The target is a protein from Oxalobacteraceae annotated as a glutathione peroxidase, possibly one domain of it. The site is made mostly of loops, with a short helical stretch and a little strand, and mixes charged side chains with prolines and aromatic rings.

Target sequence: MNDTQNRPPFPDRLSVDPRSPYYNAAIFEHDVGIKLNDKERFEVEEYCISEGWIKVPAGKALDRKGNPLMTKVKGTVEPFYR

Starting binder, an 84-residue helical minibinder: GEEEERRELERLLEKIYDMIAFTWRILRILYYYRRRLAAEAAAGGEGGEEKSAIYMIIERLIRFLKAIYRRLRRLAREIEERLQ

The two are predicted to dock like this:
């Protein structure tokens, strides 16, 4: 009950990274899902609706500094609260 | 000195940011299992007493991790203020 009453609207762009200007902590207190082309995608680290992409880890691949490599997957993005 | 203290605070802040992201990823996993258990209970599945106990444990863990998430955000803000 209480979770559904404090569900802010989804922004055009959202990142799980607190360093990002697109981070929104209030959204992440809820059970959030992301669809790309009407199919739910998991492990989404960032999305942008207007530009039509999501960022996901590229498997277990790491860059030279040991950070996960990210890849953009293009499509129609739809965030939702479960 | 002051410069060393600033570097230590910046390192701590980076770790706190990583913990915030990690805590949310754990919450997603717990939300998934809570949904599964609720769906199985609605379907009248076997092991109702054990599943009810597991559901209660998951609910407690979710509440706990939400509190941790909020505390980590507060800590990050406090350190950010000390750095500027």
């Amino acid at each position: 009950m209480n979770d559904t009453q404090n569900r802010p609207p989804f922004p055009d762009r959202l990142s799980v990274d607190p360093r990002s200007p697109y981070y929104n902590a209030a959204i992440f207190e809820h059970d959030v899902g992301i669809k790309l082309n009407d199919k739910e995608r998991f492990e989404v680290e960032e999305y942008c609706i207007s530009e039509g992409w999501i960022k996901v880890p590229a498997g277990k691949a790491l860059d030279r500094k040991g950070n996960p490599l990210m890849t953009k997957v293009k499509g129609t993005v739809e965030p939702f609260y479960r | 000195g002051e410069e060393e203290e600033r570097r230590e605070l910046e390192r701590l802040l980076e770790k706190i940011y990583d913990m915030i992201a990690f805590t949310w990823r754990i919450l997603r996993i717990l939300y998934y299992y809570r949904r599964r258990l609720a769906a199985e209970a609605a379907a009248g599945g076997e092991g109702g007493e054990e599943k009810s106990a597991i559901y209660m444990i998951i609910e407690r863990l979710i509440r706990f991790l939400k509190a941790i998430y909020r505390r980590l955000r507060r800590l990050a803000r406090e350190i950010e203020e000390r750095l500027q």

All structures and outcomes here come from computation, not from measurements of binding. Each design edits the binder and is compared with the reference, the best design so far, which is initially the starting binder.

The first design combines p.Tyr17Asp and p.Arg28Leu in the binder's first helix. Tyr17 packs on the target's Pro18 and Arg19, while Arg28 only grazes target residues Phe42, Glu43 and Val44. The pair is predicted to be strongly deleterious. No reliable pose emerges. Replacing a broad ring with a small charged group may cost packing, but the two effects cannot be separated.

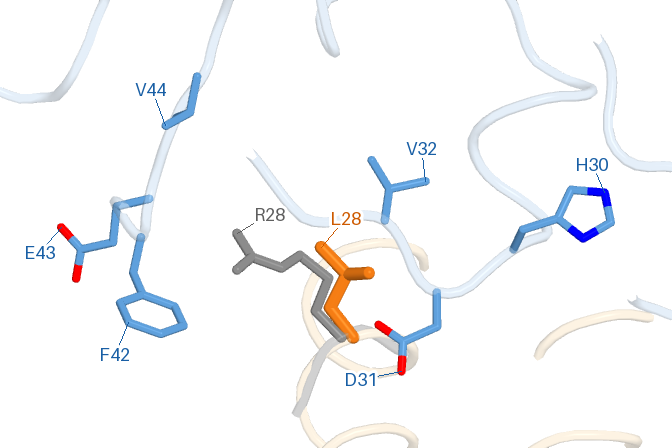
The p.Arg28Leu edit overlaid on the reference pose near target Phe42, Glu43 and Val44, with the old side chain gray, the new one orange and target residues blue. In every panel, a dashed line is a polar contact in that particular model; the text follows the consensus of the predictions, so the two can differ.

Next, p.Arg25Gln replaces an arginine that forms a salt bridge with the target's Glu45. This edit is predicted to be deleterious, and the binder's placement becomes uncertain. Glutamine can hydrogen-bond but carries no charge, so the lost attraction is a likely cause.

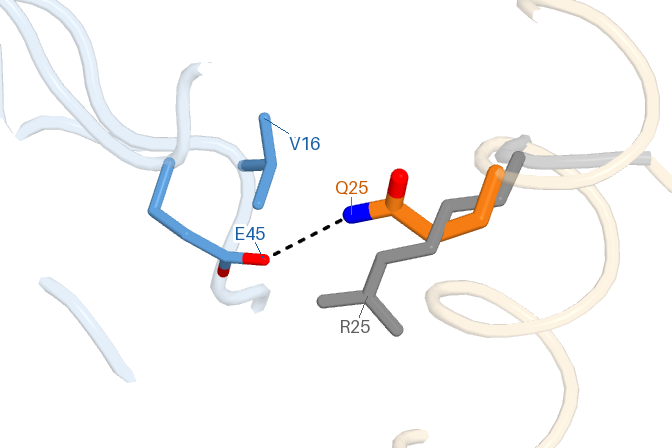
The p.Arg25Gln edit beside target Val16 and Glu45.

Two charged positions change with p.Glu14Gln and p.Arg70Glu. Glu14 holds the target's Arg19 through a salt bridge and a backbone hydrogen bond, and Arg70, in the second helix, pairs with target Glu29. The prediction is deleterious, with no dependable pose. One edit removes a complementary charge and the other reverses one, so either could be responsible.

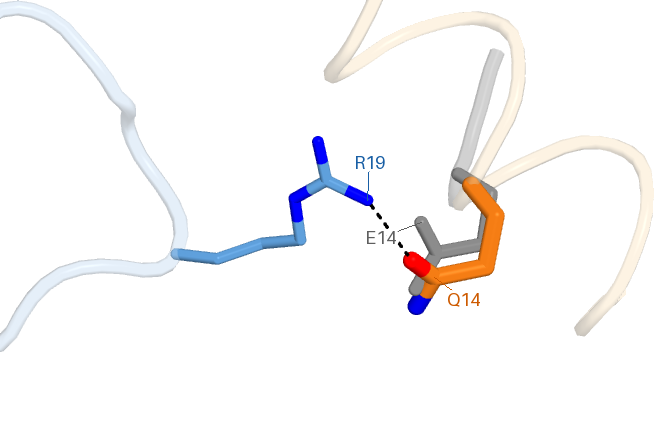
The p.Glu14Gln edit beside target Arg19.

Another design joins p.Tyr17Met with p.Arg35Lys. Tyr17 covers the target's Pro18 and Arg19, while Arg35 bridges to target Asp31 and lies against the similarly charged target Arg82. Together the edits are predicted to be deleterious. Both keep some of the original chemistry, and without a trustworthy pose the contacts offer no explanation.

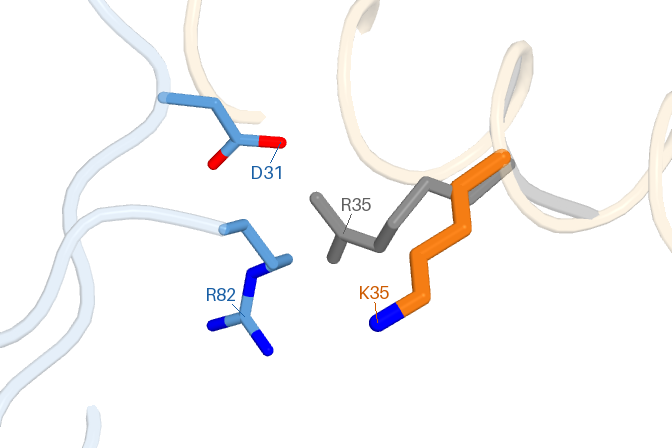
The p.Arg35Lys edit overlaid on the reference pose, with target Asp31 and Arg82.

With p.Glu14Trp and p.Tyr31Val, the binder changes the acid paired with target Arg19 and a ring resting on target His30 and Asp31. A deleterious effect is predicted, and the complex is poorly defined. Tryptophan cannot form the salt bridge and valine has less reach than tyrosine, so both may contribute.

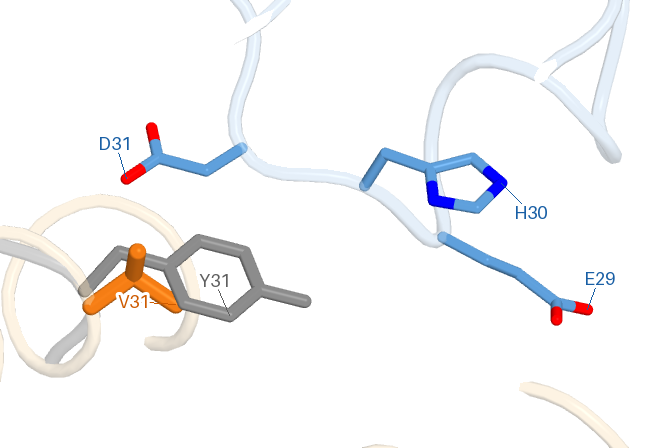
The p.Tyr31Val edit overlaid on the reference pose, with target Glu29, His30 and Asp31.

The edits p.Tyr17Ala and p.Asp18Ala concern one target loop, where the binder's Tyr17 packs on Pro18 and Arg19 and its Asp18 forms a salt bridge with Arg19. This design is predicted to be deleterious. Its pose is unresolved, but two methyl groups probably cannot replace the combined packing and charge pairing.

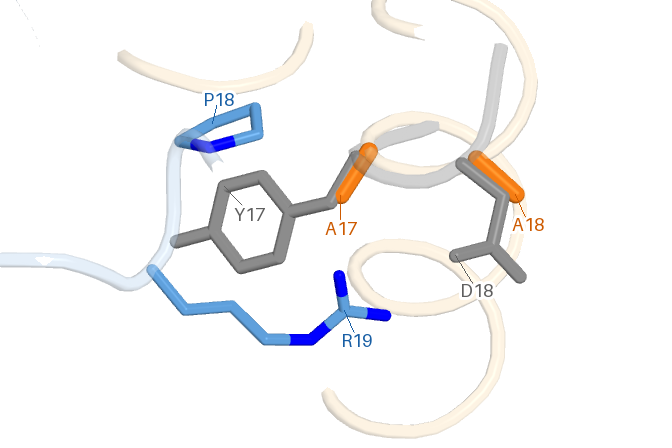
The p.Tyr17Ala and p.Asp18Ala edits overlaid on the reference pose, with target Pro18 and Arg19.

In p.Arg25Asp, the partner of the target's Glu45 changes on its own. The result is predicted to be deleterious, again without a reliable placement. Aspartate would set one acid against another. Since uncharged glutamine also fares poorly, losing the arginine may be explanation enough.

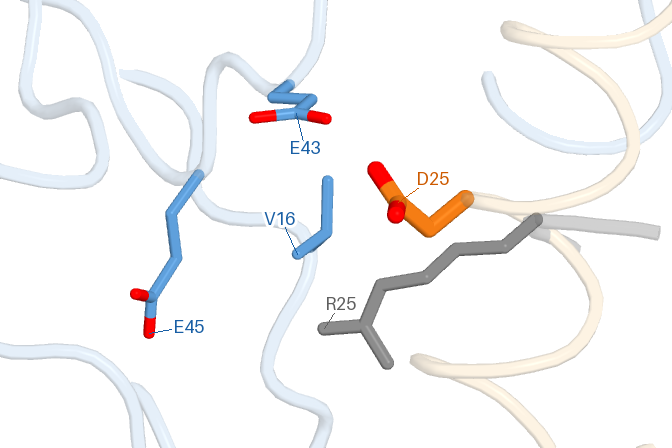
The p.Arg25Asp edit near target Val16, Glu43 and Glu45.

The edit p.Ala21Leu enlarges a side chain that scarcely reaches the target's Val16 and Pro18. It is predicted to be strongly beneficial, and this design becomes the reference. Leu21 packs on target Val16, and the binder's Arg25 gains packing on target Pro68. Leucine probably fills space that alanine leaves empty, burying nonpolar surface without introducing a polar group that needs a partner.

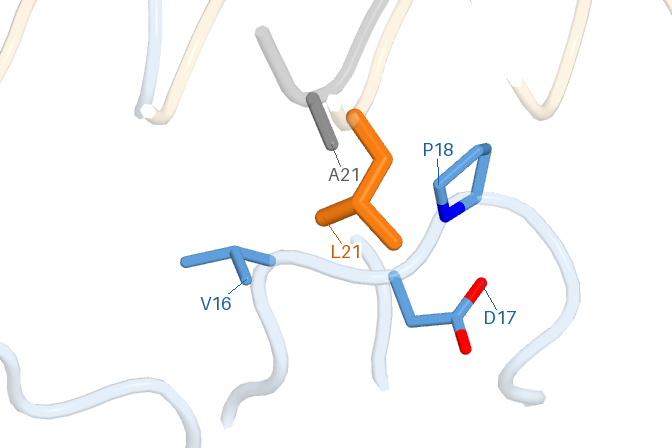
The p.Ala21Leu edit beside target Val16, Asp17 and Pro18.

On this background come p.Glu14Arg and p.Lys66Arg. Glu14 pairs with the target's Arg19, and Lys66 just brushes target Glu29. The combination is predicted to be deleterious. Arg14 keeps the backbone hydrogen bond but loses the salt bridge, while Arg66 hydrogen-bonds to the backbone of target Glu29. The charge reversal beside target Arg19 plausibly outweighs that new bond.

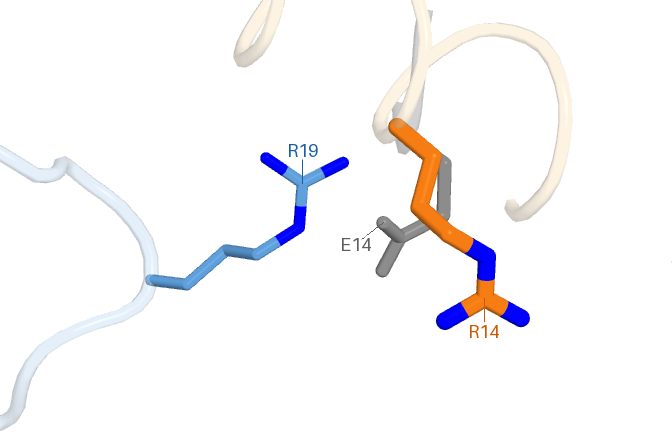
The p.Glu14Arg edit beside target Arg19.

The single edit p.Ile20Ala shortens a side chain packed on the target's Pro18. Its predicted effect is deleterious. Ala20 hardly reaches the proline, suggesting that nonpolar bulk against this ring helps hold the interface together.

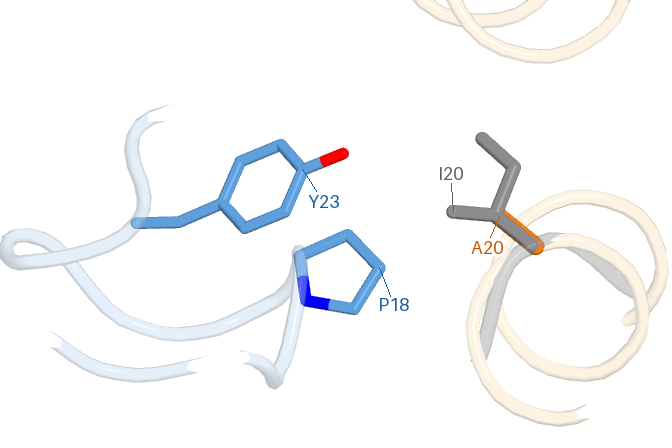
The p.Ile20Ala edit near target Pro18 and Tyr23.

Two arginines change in p.Arg35Met and p.Arg73His. Arg35 touches the target's Asp31 and Arg82, while Arg73 packs on target Ala25 and, in this reference, bridges to target Glu29. The pair is predicted to be neutral and is not kept. Met35 packs on target Phe42, and His73 hydrogen-bonds to target Tyr23 while packing on it and Ala25. Elsewhere, the binder's Tyr31 and Lys66 gain polar contacts, while its Arg28, Tyr69 and Arg70 lose some. The gains and losses may cancel.

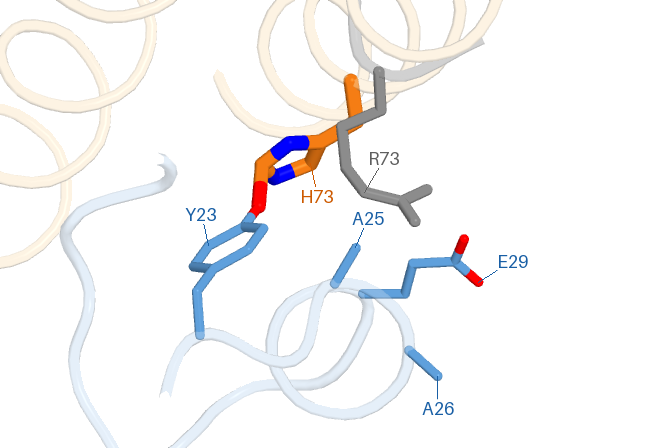
The p.Arg73His edit among target Tyr23, Ala25, Ala26 and Glu29.

The next design pairs p.Tyr17Trp with p.Arg25Leu. Tyr17 rests on the target's Pro18 and Arg19, and Arg25 contacts target Glu45 and Pro68. Here the prediction is strongly deleterious, and no credible pose is found. Leucine cannot pair with the acid, and the larger ring may fit poorly, though neither edit is isolated.

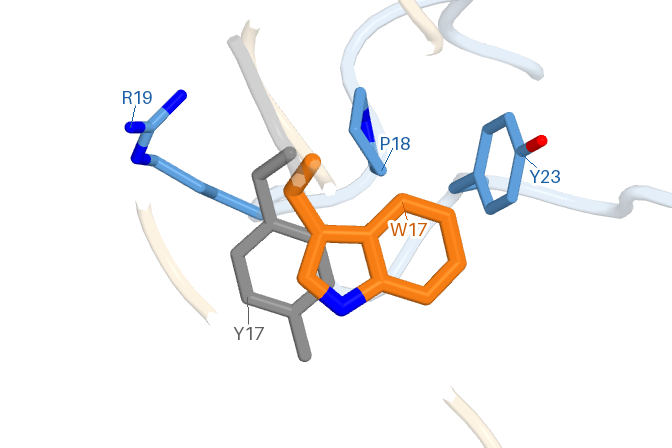
The p.Tyr17Trp edit overlaid on the reference pose, with target Pro18, Arg19 and Tyr23.

With p.Arg35Asp, the charge reverses at a position lying between the target's Asp31 and Arg82. The edit is predicted to be neutral, so the reference stays. Asp35 bridges to target Arg82 and packs on target Phe42, but sits near target Glu40, and a few contacts form elsewhere. In these mixed surroundings, either charge seems to meet both attraction and repulsion.

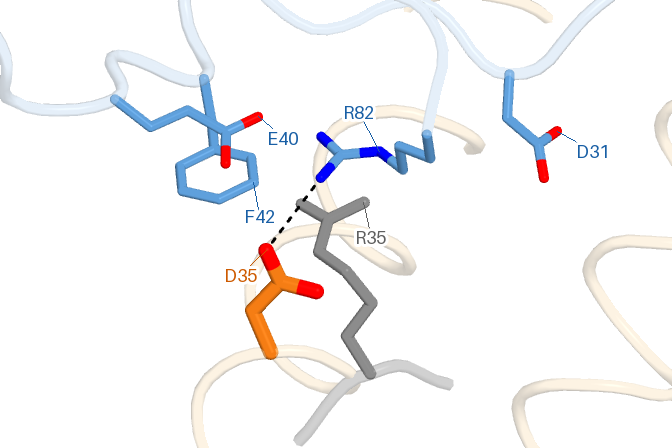
The p.Arg35Asp edit among target Asp31, Glu40, Phe42 and Arg82.

Now p.Tyr17Trp accompanies p.Arg25Lys, again altering the ring on target Pro18 and Arg19 and the arginine at target Glu45 and Pro68. This design is predicted to be strongly deleterious. Trp17 retains the loop contacts, and Lys25 keeps the salt bridge but not the proline packing. The binder's Arg28 loses its bonds to target Val44 and Glu45, and its Tyr69 leaves target Phe28. Conservative edits can apparently disturb distant contacts, although which one does so is unclear.

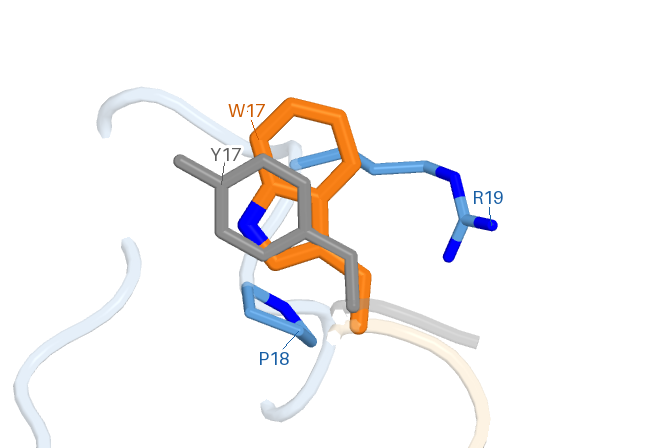
The p.Tyr17Trp edit beside target Pro18 and Arg19.

The edit p.Tyr32Gln replaces a ring that packs on the target's Phe42. A neutral outcome is predicted, and the edit is left behind. Gln32 still packs there. The binder's Trp24 gains contact with target Glu45, while its Arg28 loses a hydrogen bond to the backbone of target Val44. Position 32 appears not to need an aromatic ring.

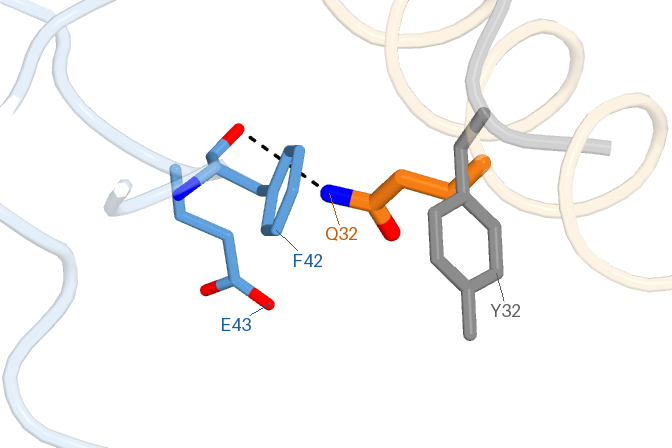
The p.Tyr32Gln edit beside target Phe42 and Glu43.

Next, p.Arg28Leu is made alone. In this reference, Arg28 packs on the target's Phe42, hydrogen-bonds to its Val44 backbone and bridges to its Glu45. The edit is predicted to be deleterious. Leu28 packs only on target Glu43, and the binder's Arg35 loses its contacts with target Asp31 and Arg82. In this pose, the new packing probably cannot repay the lost polar bonds.

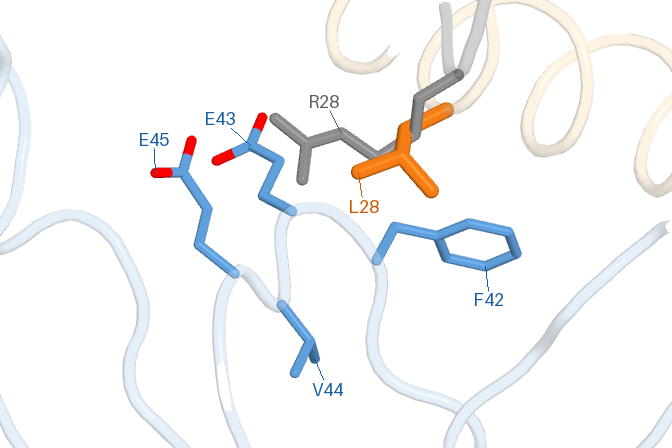
The p.Arg28Leu edit along target Phe42, Glu43, Val44 and Glu45.

In the second helix, p.Arg73Asn replaces the arginine that packs on target Ala25 and pairs with target Glu29. This is predicted to be beneficial, and the reference now carries both Leu21 and Asn73. The asparagine hydrogen-bonds to target Tyr23 and packs on it and Ala25. A compact polar group may suit this spot better than a long charged one. Histidine makes similar contacts in a neutral design, however, so either its companion edit masks a gain or finer details of fit matter.

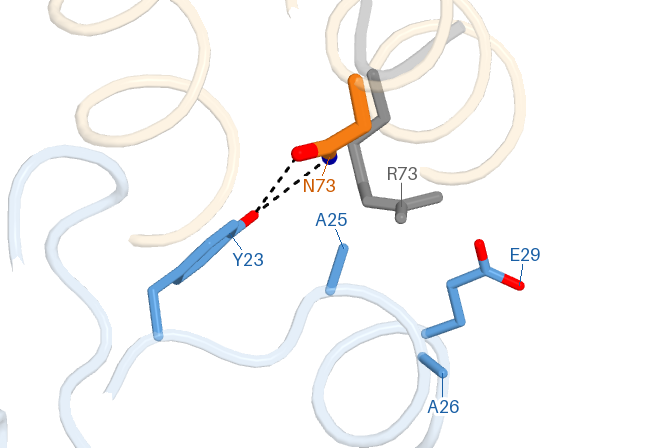
The p.Arg73Asn edit among target Tyr23, Ala25, Ala26 and Glu29.

The edit p.Tyr17Met returns by itself, replacing the ring on the target's Pro18 and Arg19. The prediction is neutral, and tyrosine is retained. Met17 packs on the same residues, suggesting that a flexible nonpolar chain can do the ring's job in this background.

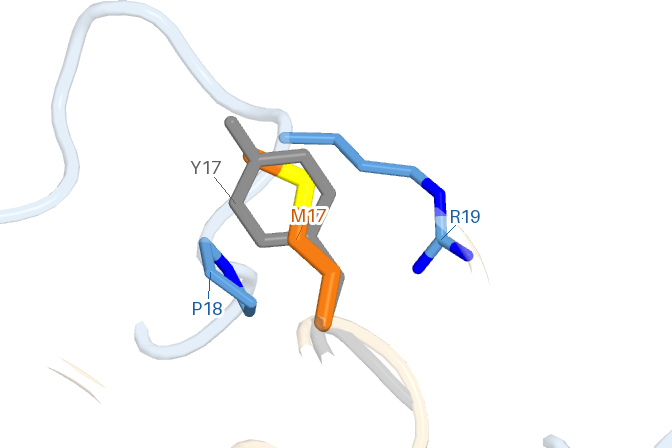
The p.Tyr17Met edit beside target Pro18 and Arg19.

Another design combines p.Arg28Leu and p.Tyr32Glu. In the current reference, Arg28 packs on the target's Glu43 and hydrogen-bonds to its backbone, while Tyr32 has no persistent target contact. The pair is predicted to be strongly beneficial and becomes the reference. The binder shifts, with Leu28 packing on target Glu43 and Pro57. Its Trp24 gains packing on target Val44 and a hydrogen bond to target Glu45, and its Tyr31 reaches target Phe42. In exchange, Leu21, Trp24 and Tyr31 leave target Val16, Phe28 and Asp31, respectively.

Glu32 sits near the like-charged target Glu43, so its own contacts do not explain the gain. The new seating probably does. Leu28 alone is predicted to be deleterious on the earlier reference, so its value seems to depend on context, whether Glu32, Asn73 or both.

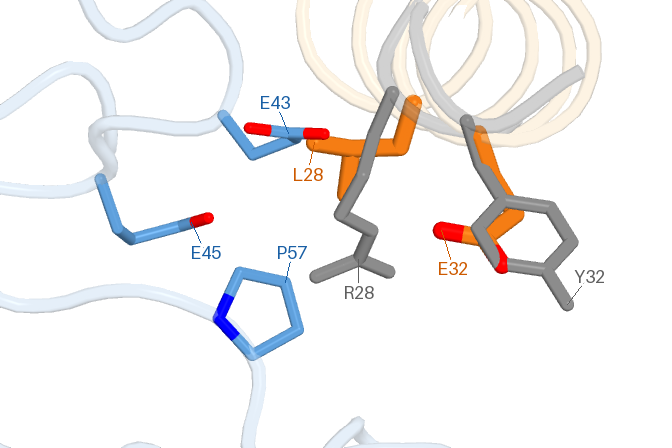
The p.Arg28Leu and p.Tyr32Glu edits with target Glu43, Glu45 and Pro57, the old binder overlaid on the new pose.

This design is the best overall, carrying p.Ala21Leu, p.Arg28Leu, p.Tyr32Glu and p.Arg73Asn. It has a confidently modelled interface and is predicted to be a large improvement on the starting binder.

Final sequence: GEEEERRELERLLEKIYDMILFTWRILLILYEYRRRLAAEAAAGGEGGEEKSAIYMIIERLIRFLKAIYRRLNRLAREIEERLQ

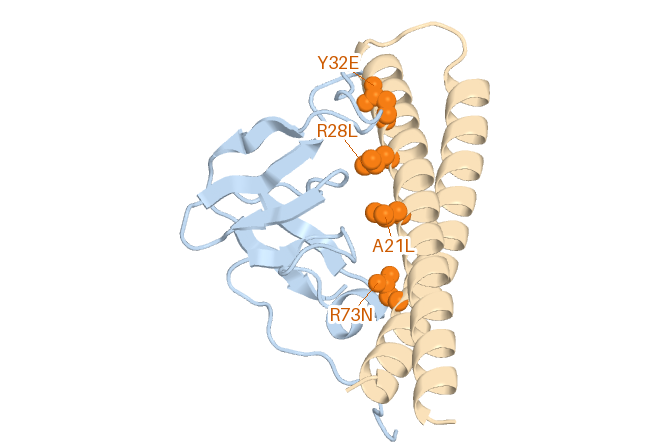
The whole final complex, with the target pale blue, the binder pale orange and side chains that differ from the start as orange spheres.

The predictions favor nonpolar cover for the target's Pro18, supplied by binder Ile20, Leu21 and tyrosine or methionine at 17, together with acids at binder positions 14 and 18 facing target Arg19. Along the target stretch from Phe42 to Glu45, the favored pose uses the binder's Trp24, which is never varied, its Tyr31, and its Leu28 in the company of Glu32. Arginine remains the choice at binder position 25, although it finally packs on target Pro68 without its original salt bridge.

In the second helix, the predictions favor a small hydrogen-bonding side chain, Asn73, against target Tyr23. The binder's Tyr69 packs on target Phe28, its Lys66 and Arg70 pair with target Asp31, and its Arg77 pairs with target Glu29. Binder position 35 appears comparatively tolerant.

The predictions argue against shrinking the binder's side chains around target Pro18, removing the acids facing target Arg19, or replacing binder Arg25. They also caution against tryptophan at binder position 17 and against Leu28 without its accompanying edits. Evidence from paired edits remains tentative, and a side chain that suits one modelled pose may not suit another.